The starting design is a 67-residue minibinder modelled against a bacterial alkaline-shock protein. Its first strand pairs with a target strand, while its second helix and the following loop rest against the start of a target helix.

Target sequence: MKDNPQEQELGNVTVSKEAVAVIAALETIKTKGVVGITSGYRGKSPNVLSRKDLAKGVEVWMKPGEAAITIPIITAYEVGIFKVAEEVQHKVKNAVCSMTGLKVLKVDVNVQGIKFKEEKKKIKKETQKEIKNKTQKG

Starting binder sequence: GEYTIEIPLVHEEEAKGYSKEEVRAMAEARARALLAHLERNGDLGENLEIVYYPDGRANLVDRRPPQ

The two are predicted to dock like this:
């Protein structure tokens, strides 16, 4: 018993931001409907992180005993965006609370997928119509 | 705590190189496309609002109570 050290990780500041980010990232990517985690943009497209770098996309704010988490994701095309995001929120809160003992103040999800693909097609069509009008000299 | 789902309509890095008016027009066009997509999938959210920023950017936001 006395040779069996127990860390008092629940409600204590020994947990790093990096550990919280790793937990959050792993739960996020395991959620059905999540295609990836991002860290900003490369040009006009989201920068989707590789498996080795998933935690780098997770934003963590901490103070003693508490954490706030923000996760930028891409969802699959045909899934319910809000339903997937809500599932991520619950899974991440539960995992972080269970594994670290921190009070999770919030889990915010930024959905960065899908919508850009359809909008770009519309913009291109409108530009082509504009060019056509200029050449007709009406 | 509160649980927020945000869908940025124009990202901060993407907004660079455009005027505030151009960014706002992009955001509004993307909002319309996103709402149509959500409607097609029956995924309407609970308390949707558009949050605007001084540089013309906007997010579609759904604020949800904790379970």
């Amino acid at each position: 018993m006395k040779d069996n050290p127990q860390e008092q990780e629940l409600g204590n500041v020994t947990v790093s931001k990096e550990a919280v980010a790793v937990i959050a990232a792993l739960e996020t990517i395991k959620t059905k409907g999540v295609v990836g985690i991002t860290s900003g943009y490369r040009g006009k497209s989201p920068n989707v992180l590789s498996r080795k770098d998933l935690a780098k996309g997770v934003e963590v704010w901490m103070k003693p005993g508490e954490a706030a988490i923000t996760i930028p994701i891409i969802t699959a095309y045909e899934v319910g965006i809000f339903k997937v995001a809500e599932e991520v929120q619950h899974k991440v809160k539960n995992a972080v609370c269970s594994m670290t003992g921190l009070k999770v103040l919030k889990v915010d999800v930024n959905v960065q997928g899908i919508k850009f693909k359809e909008e770009k097609k519309k913009i291109k069509k409108e530009t082509q119509k504009e060019i056509k009008n200029k050449t007709q000299k009406g | 705590g509160e649980y927020t789902i945000e869908i940025p309509l124009v990202h901060e890095e993407e907004a660079k190189g455009y005027s505030k008016e151009e960014v706002r027009a992009m955001a509004e066009a993307r909002a319309r496309a996103l709402l149509a997509h959500l409607e097609r999938n029956g995924d309407l959210g609970e308390n949707l609002e558009i949050v605007y920023y001084p540089d013309g950017r906007a997010n579609l936001v759904d604020r949800r109570p904790p379970q």

Binder T4 and E6 make the backbone hydrogen bonds that pair the strand with target V109 and V111. Binder I5, I7, L38, L48 and D62 gather around target F82, and binder D43 hydrogen-bonds to the backbone of target I81 and F82.

All structures and binding outcomes here are computed predictions, not measurements. Each variant is compared with the parent sequence, meaning the best design so far, and edits always refer to binder residues.

## Variant 1: Y3E

Y3, on the first strand, packs against target Q89 and K93 and hydrogen-bonds to K93. Applied to the parent sequence, Y3E is predicted to disfavor binding and is dropped. The variant has no reliable pose. Glutamate could in principle pair with the lysine, but that probably cannot replace the packing of an aromatic ring.

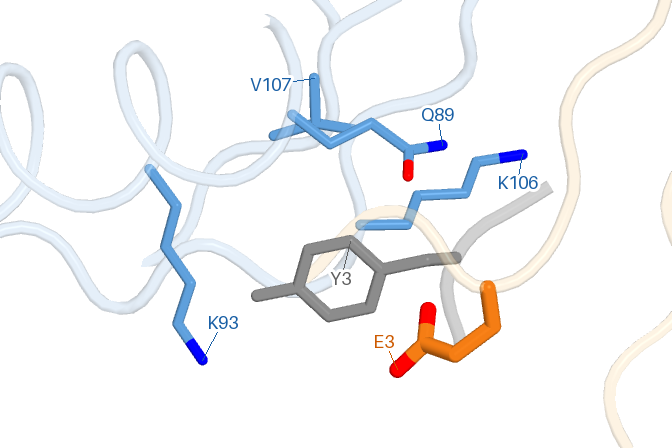
Y3E overlaid on the parent's pose near target Q89 and K93, with the old side chain gray, the new one orange and target residues blue. Only one of the repeated predictions is pictured each time, with dashes for its possible hydrogen bonds; the description keeps to bonds found in a majority of the models.

## Variant 2: E14I and R40N

E14, in the first helix, grazes target Y41, while R40, in the second, has no lasting target contact. Judged against the parent sequence, the pair confers diminished predicted binding and is set aside. The binder cannot be placed with confidence, and the sparse original contacts do not tell us which edit matters.

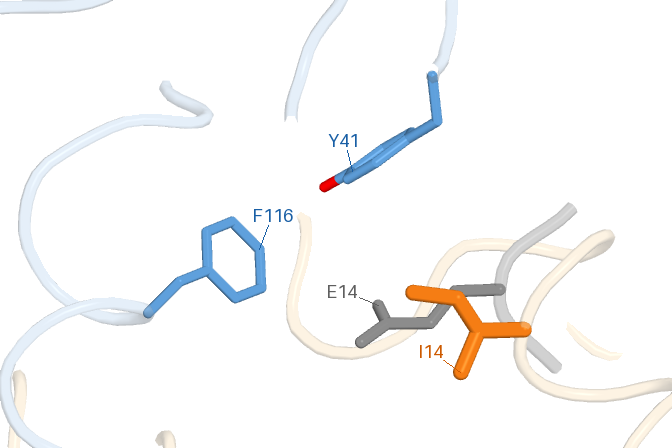
E14I overlaid on the parent's pose, with target Y41 and F116.

## Variant 3: H11D and Q67R

H11 sits in the loop after the first strand, against target Y41 and Q112. Q67, the binder's last residue, has no regular partner. Predicted binding after H11D and Q67R is weaker, with no dependable pose, and neither edit is kept. Trading a packed ring for a short, charged side chain is a plausible cause, although Q67R may contribute.

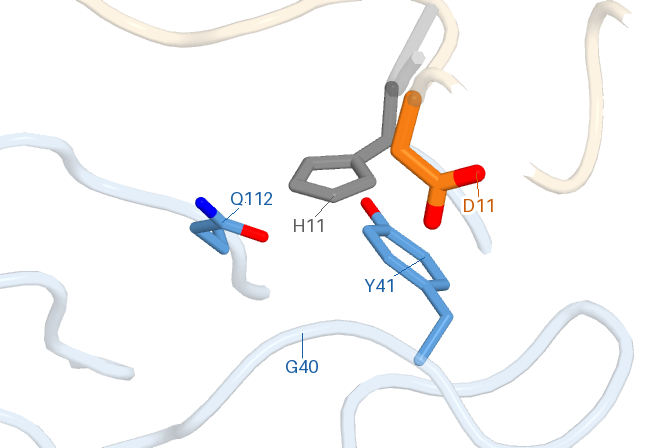
H11D superimposed on the parent's pose, with target G40, Y41 and Q112.

## Variant 4: L9R

L9 lies in the same loop and makes no consistent contact with the target. Note that L9R is expected to weaken the complex, so leucine stays. The variant's placement is uncertain, and interface contacts do not explain the loss. The leucine may help to support the binder's own structure.

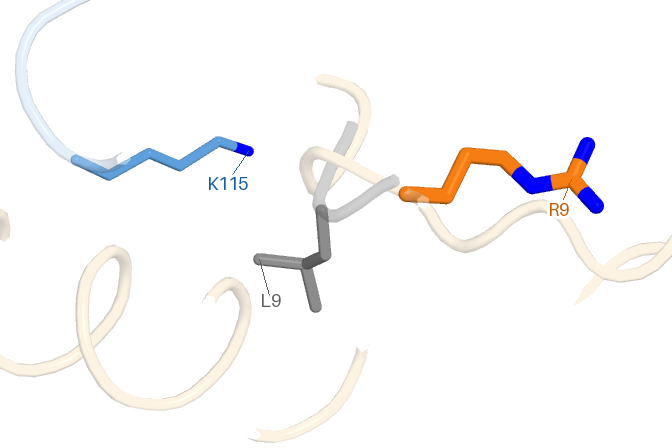
L9R laid onto the parent's pose, with target K115.

## Variant 5: L34V

L34, in the second helix, only brushes target I81. In the parent sequence, L34V disfavors modelled binding and is discarded. No clear pose emerges. Valine is shorter and branches close to the backbone, which suits helices less well, so the cost may arise within the binder.

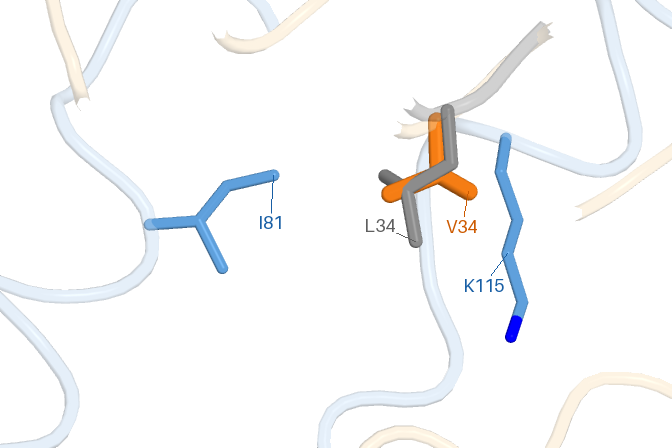
L34V overlaid on the parent's pose, with target I81 and K115.

## Variant 6: R64P

R64, on the third strand, forms a salt bridge with target E86. Compared with the parent sequence, R64P gives diminished predicted binding, and arginine is retained. Without a trustworthy pose, we reason from chemistry: proline has neither the charge for the salt bridge nor the backbone NH that strands use for pairing, and either loss could matter.

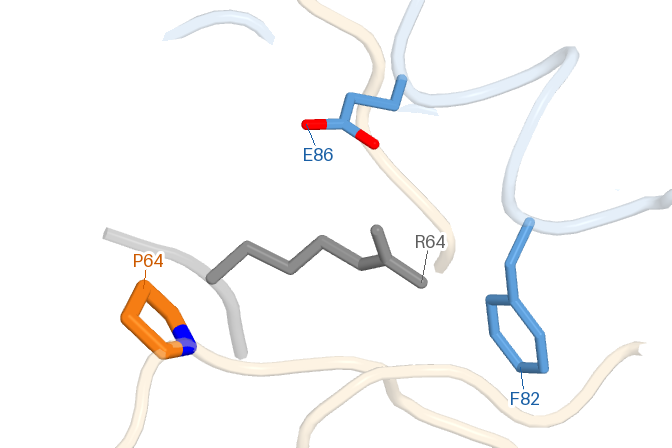
R64P superimposed on the parent's pose, with target F82 and E86.

## Variant 7: H11M

This edit changes only H11, the loop residue lying against target Y41 and Q112. Computed binding after H11M is weaker, and the parent sequence stands. The binder's position is left in doubt. A flexible, nonpolar chain seems a poor substitute for histidine's flat, polar ring.

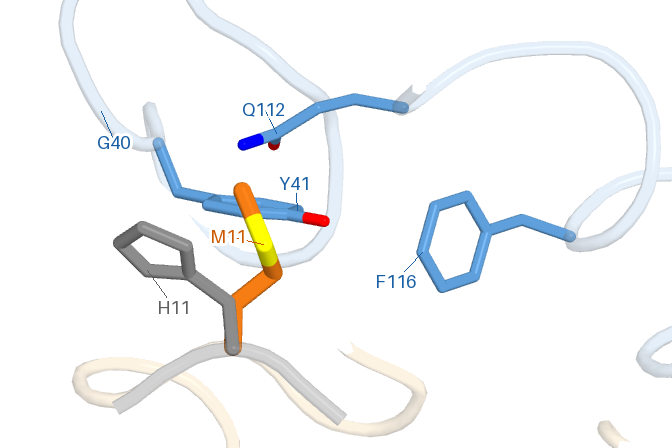
H11M laid onto the parent's pose, with target Y41, Q112 and F116.

## Variant 8: E14F and H37V

E14 lightly touches target Y41, and H37, in the second helix, packs against target Y77. Together, E14F and H37V are expected to weaken the complex, and both are dropped. There is no reliable pose to inspect. Valine may give up the packing against target Y77, but its effect cannot be separated from that of the new phenylalanine.

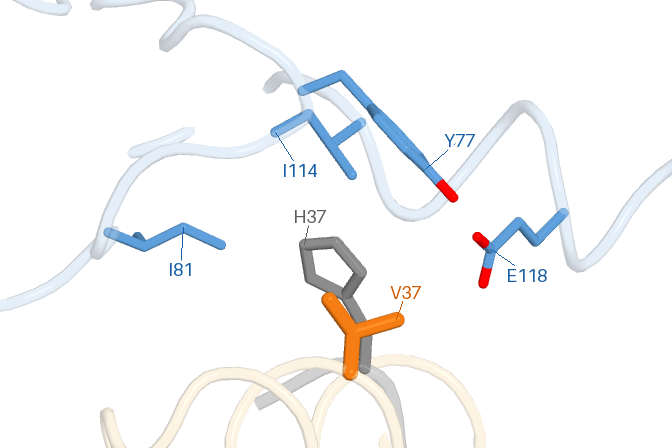
H37V overlaid on the parent's pose, with target Y77, I81 and I114.

## Variant 9: D62Y

D62, on the third strand, lies against target F82. Applied to the parent sequence, D62Y is predicted to disfavor binding and is not kept. Its new contacts are uncertain. Aromatic rings often pack well together, but several binder residues already surround target F82, and tyrosine may crowd them.

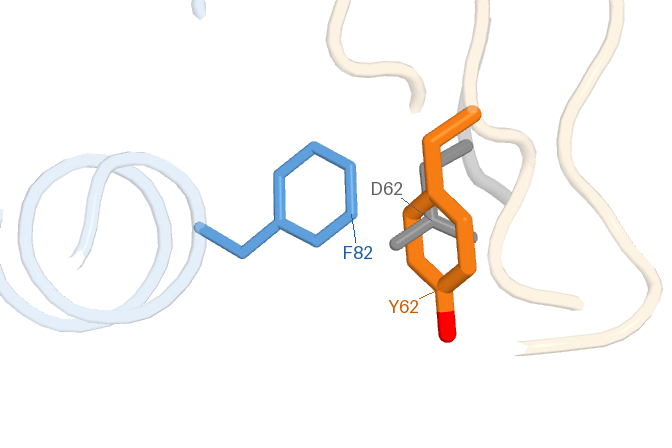
D62Y beside target F82.

## Variant 10: G45P

G45, in the loop after the second helix, makes only glancing contact with target F82. Judged against the parent sequence, G45P confers improved predicted binding and is carried forward.

P45 now packs against target F82, and binder R64 adds packing against target E86. Proline probably helps by offering a small nonpolar surface to the aromatic ring. It also restricts a backbone that glycine leaves flexible, which may lower the cost of ordering the loop.

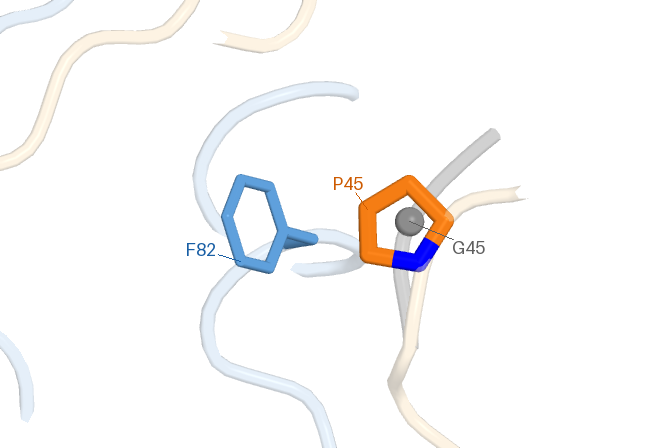
G45P beside target F82.

## Variant 11: Y3W and Q67E

In the current parent sequence, Y3 packs against target K93 and K106 and hydrogen-bonds to K93. The backbone of binder Q67 also hydrogen-bonds to target K93. Predicted binding after Y3W and Q67E is stronger, and both edits join the parent sequence.

W3 loses the tyrosine's hydrogen bond but spreads across target Q89, K93, K106 and V107. E67 has no persistent contact in this model, and binder P8 gains packing against target Q112. The larger ring is a plausible source of the gain, since lysine and glutamine offer nonpolar stems beneath their polar tips, but neither edit is tested alone.

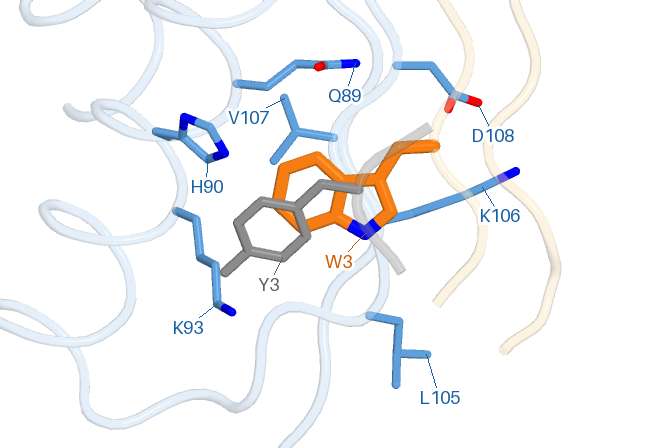
Y3W among target Q89, K93, K106 and V107.

## Variant 12: G17K

G17 belongs to the first helix and has no stable contact with the target. Note that G17K is expected to weaken the complex greatly, so glycine stays. No convincing pose results, and the contacts offer no explanation. Glycine can adopt backbone angles that strain other residues, and the binder's fold may need that here.

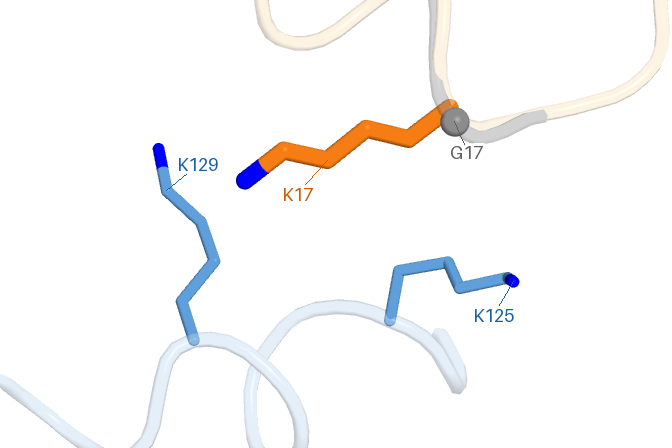
G17K laid onto the parent's pose, with target K125 and K129.

## Variant 13: W3Y and H11D

W3 covers target Q89, K93, K106 and V107. H11 now rests on target P46 and hydrogen-bonds to both the backbone and side chain of target Q112. Applied to the parent sequence, W3Y and H11D strongly disfavor predicted binding, and neither is retained.

The binder has no dependable placement. The pair probably sacrifices packing at one end of the first strand and hydrogen bonds just beyond the other. Both variants containing H11D fare worse, though each carries a second edit.

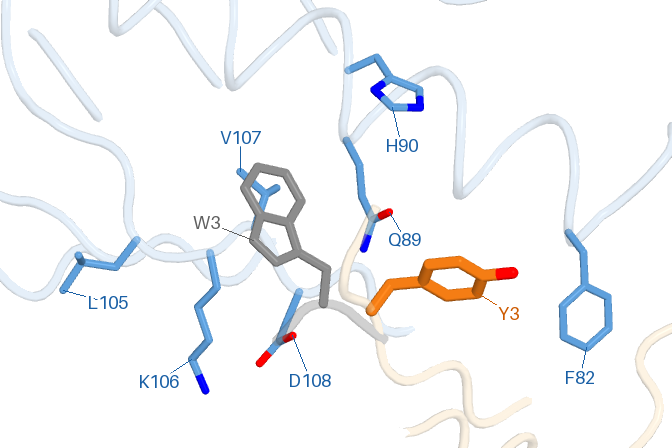
W3Y with target Q89, L105, K106 and V107.

## Variant 14: T4N and R30E

T4 uses its backbone to hydrogen-bond with target Q89, D108 and V109, while R30, in the second helix, has no regular target partner. Judged against the parent sequence, the pair confers essentially no change in predicted binding and is not adopted.

N4 keeps the same backbone bonds, E30 stays out of steady contact, and binder H11 shifts its packing from target P46 to Y41. The strand probably tolerates asparagine because these bonds come from the main chain.

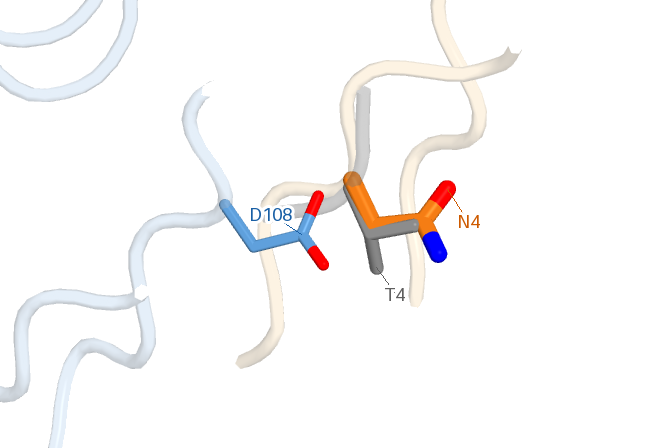
T4N beside target D108.

## Variant 15: E6S and I7P

E6 pairs through its backbone with target V109 and V111, and its neighbor I7 packs against target F82 and V111. Modelled binding after E6S and I7P is far weaker, and the parent sequence is unchanged. No reliable pose is found. Proline could distort the pairing strand while removing isoleucine's packing, but this variant alone cannot assign the loss.

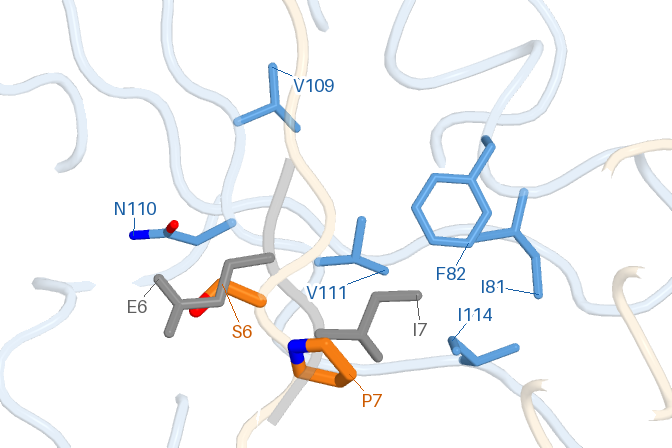
I7P and E6S overlaid on the parent's pose, with target F82, V109, N110 and V111.

## Variant 16: I5L

I5 reaches from the first strand to F82, A85 and Q89 on the target helix. I5L is expected to weaken the complex greatly and is discarded. The resulting pose is too uncertain to read. Leucine has the same size as isoleucine but branches farther from the backbone, so the position probably depends on exact shape, and perhaps on isoleucine's preference for strands.

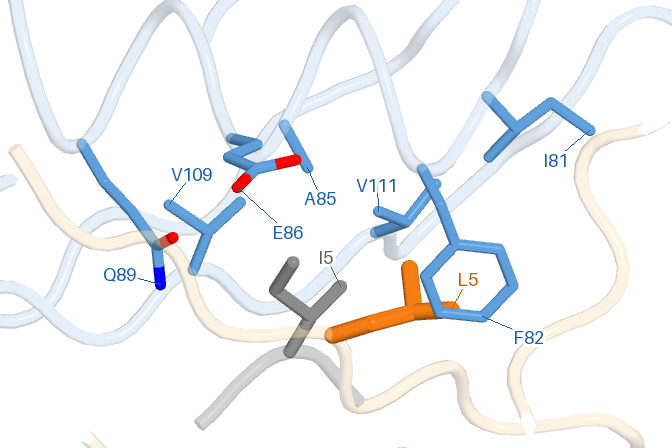
I5L superimposed on the parent's pose, with target F82, A85, E86 and Q89.

## Variant 17: E6S

Here E6, whose backbone pairs with target V109 and V111, is edited alone. Applied to the parent sequence, E6S strongly favors predicted binding and is carried forward.

S6 keeps the same pairing, and the new contacts appear elsewhere. Binder H11 and E13 pack against target Y41, and the backbone of binder G42 hydrogen-bonds to target K83. The local contacts do not explain so large a gain, though removing a long, charged side chain may let the binder settle more closely. The result also points to I7P as the likely problem in variant 15.

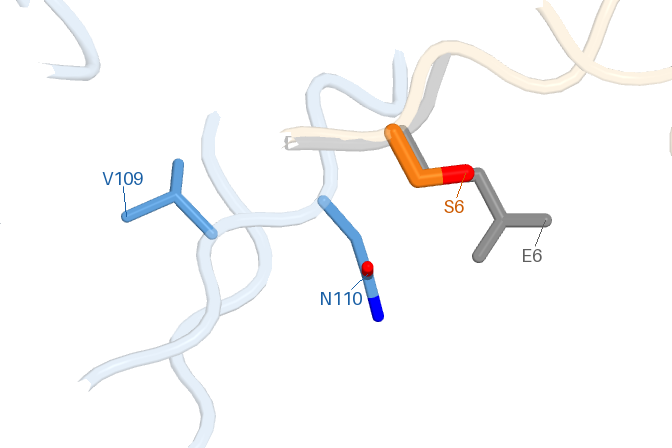
E6S beside target V109 and N110.

## Variant 18: I5V and P8N

I5 now packs against target F82, A85, E86 and Q89, and P8, farther along the strand, against target Q112. Judged against the parent sequence, the pair confers greatly diminished predicted binding and is dropped.

V5 still touches target F82 and A85 but no longer reaches E86 or Q89. N8 pairs with the backbone of target V111 and both packs against and hydrogen-bonds to target Q112, while binder S6 gains a hydrogen bond to target N110. However, binder H11 loses a hydrogen bond to target Q112, and binder E13 leaves target Y41. Either edit could be responsible, but the new hydrogen bonds apparently do not repay the losses.

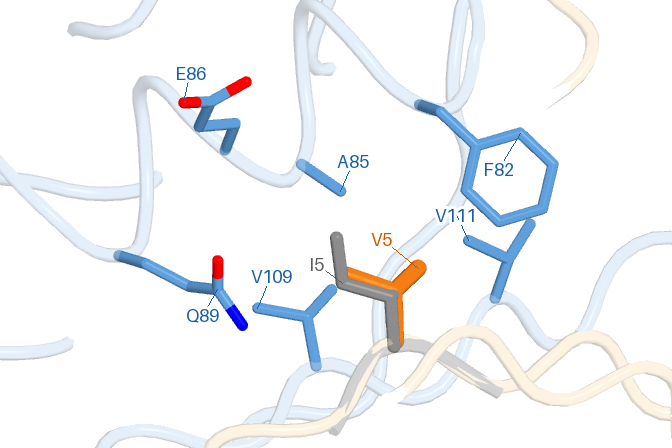
I5V with target F82, A85, E86 and Q89.

## Variant 19: H11F

H11 packs against target Y41, P46 and Q112 and hydrogen-bonds to the backbone and side chain of Q112. Predicted binding after H11F is far weaker, so histidine stays.

F11 retains packing against target P46 and Q112 but loses Y41 and the hydrogen bonds. Binder E12 meets target G43, binder E13 moves from target Y41 to K44, and binder G42 loses its bond to target K83. Considered alongside methionine and aspartate, this suggests that the site favors a ring that can also hydrogen-bond.

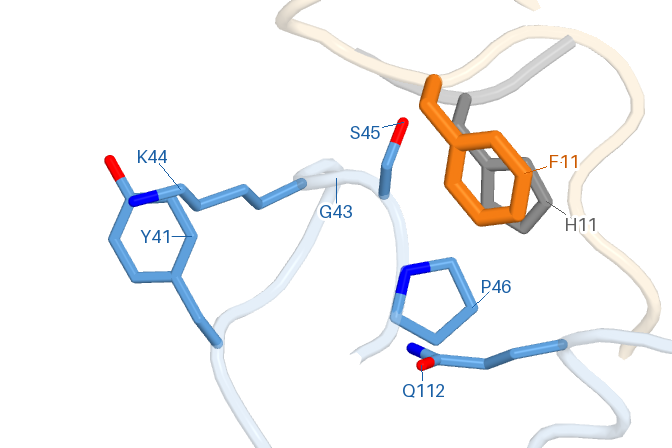
H11F with target Y41, G43, K44, P46 and Q112.

## The resulting design

The best design overall is variant 17, which carries Y3W, E6S, G45P and Q67E. Its predicted binding is far better than that of the start, and its interface is modelled with confidence.

Final binder sequence: GEWTISIPLVHEEEAKGYSKEEVRAMAEARARALLAHLERNGDLPENLEIVYYPDGRANLVDRRPPE

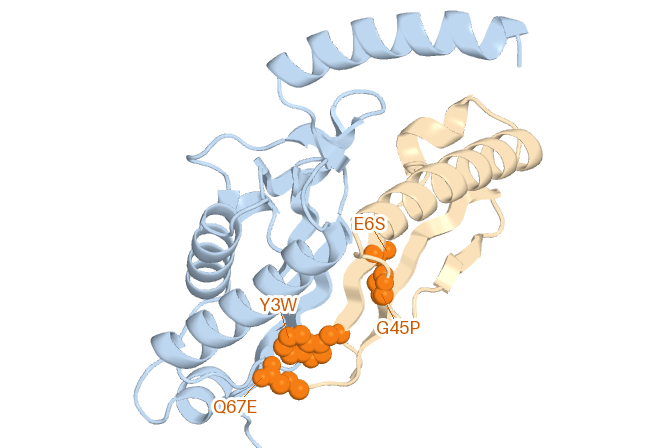
The whole final complex, with the target pale blue, the binder pale orange and side chains that differ from the start as orange spheres.

## What this target wants from a binder

The predictions favor a binder strand that pairs with target V109 and V111 through the backbone of positions 4 and 6. Position 4 appears to accept threonine or asparagine, whereas position 6 does much better with small, neutral serine than with glutamate. Isoleucine is favored at positions 5 and 7, and even leucine is a poor replacement at 5.

Target F82 is the hydrophobic center of the modelled site, surrounded by binder I5, I7, L38, P45, L48 and D62. Proline is preferred to glycine at position 45, and nearby binder D43 hydrogen-bonds to the backbone at the start of the target helix.

Around this center, the predictions favor rings that combine packing with hydrogen bonding: binder H11 at target Q112, binder H37 at target Y77, and binder W3, which in the final model lies across target Q89, K93 and K106 and bonds to the backbone of target L105. The evidence is clearest for H11, since H37 and W3 are tested only in paired edits. Binder R64 forms a salt bridge with target E86, and binder E67 forms one with target K93 in the final model, though its separate value is unknown.

The predictions argue against proline at strand positions 7 and 64, glutamate at 3, a purely nonpolar side chain at 11 and bulky tyrosine at 62. They also favor keeping binder L9, G17 and L34, a reminder that a residue with little target contact is not necessarily free to change.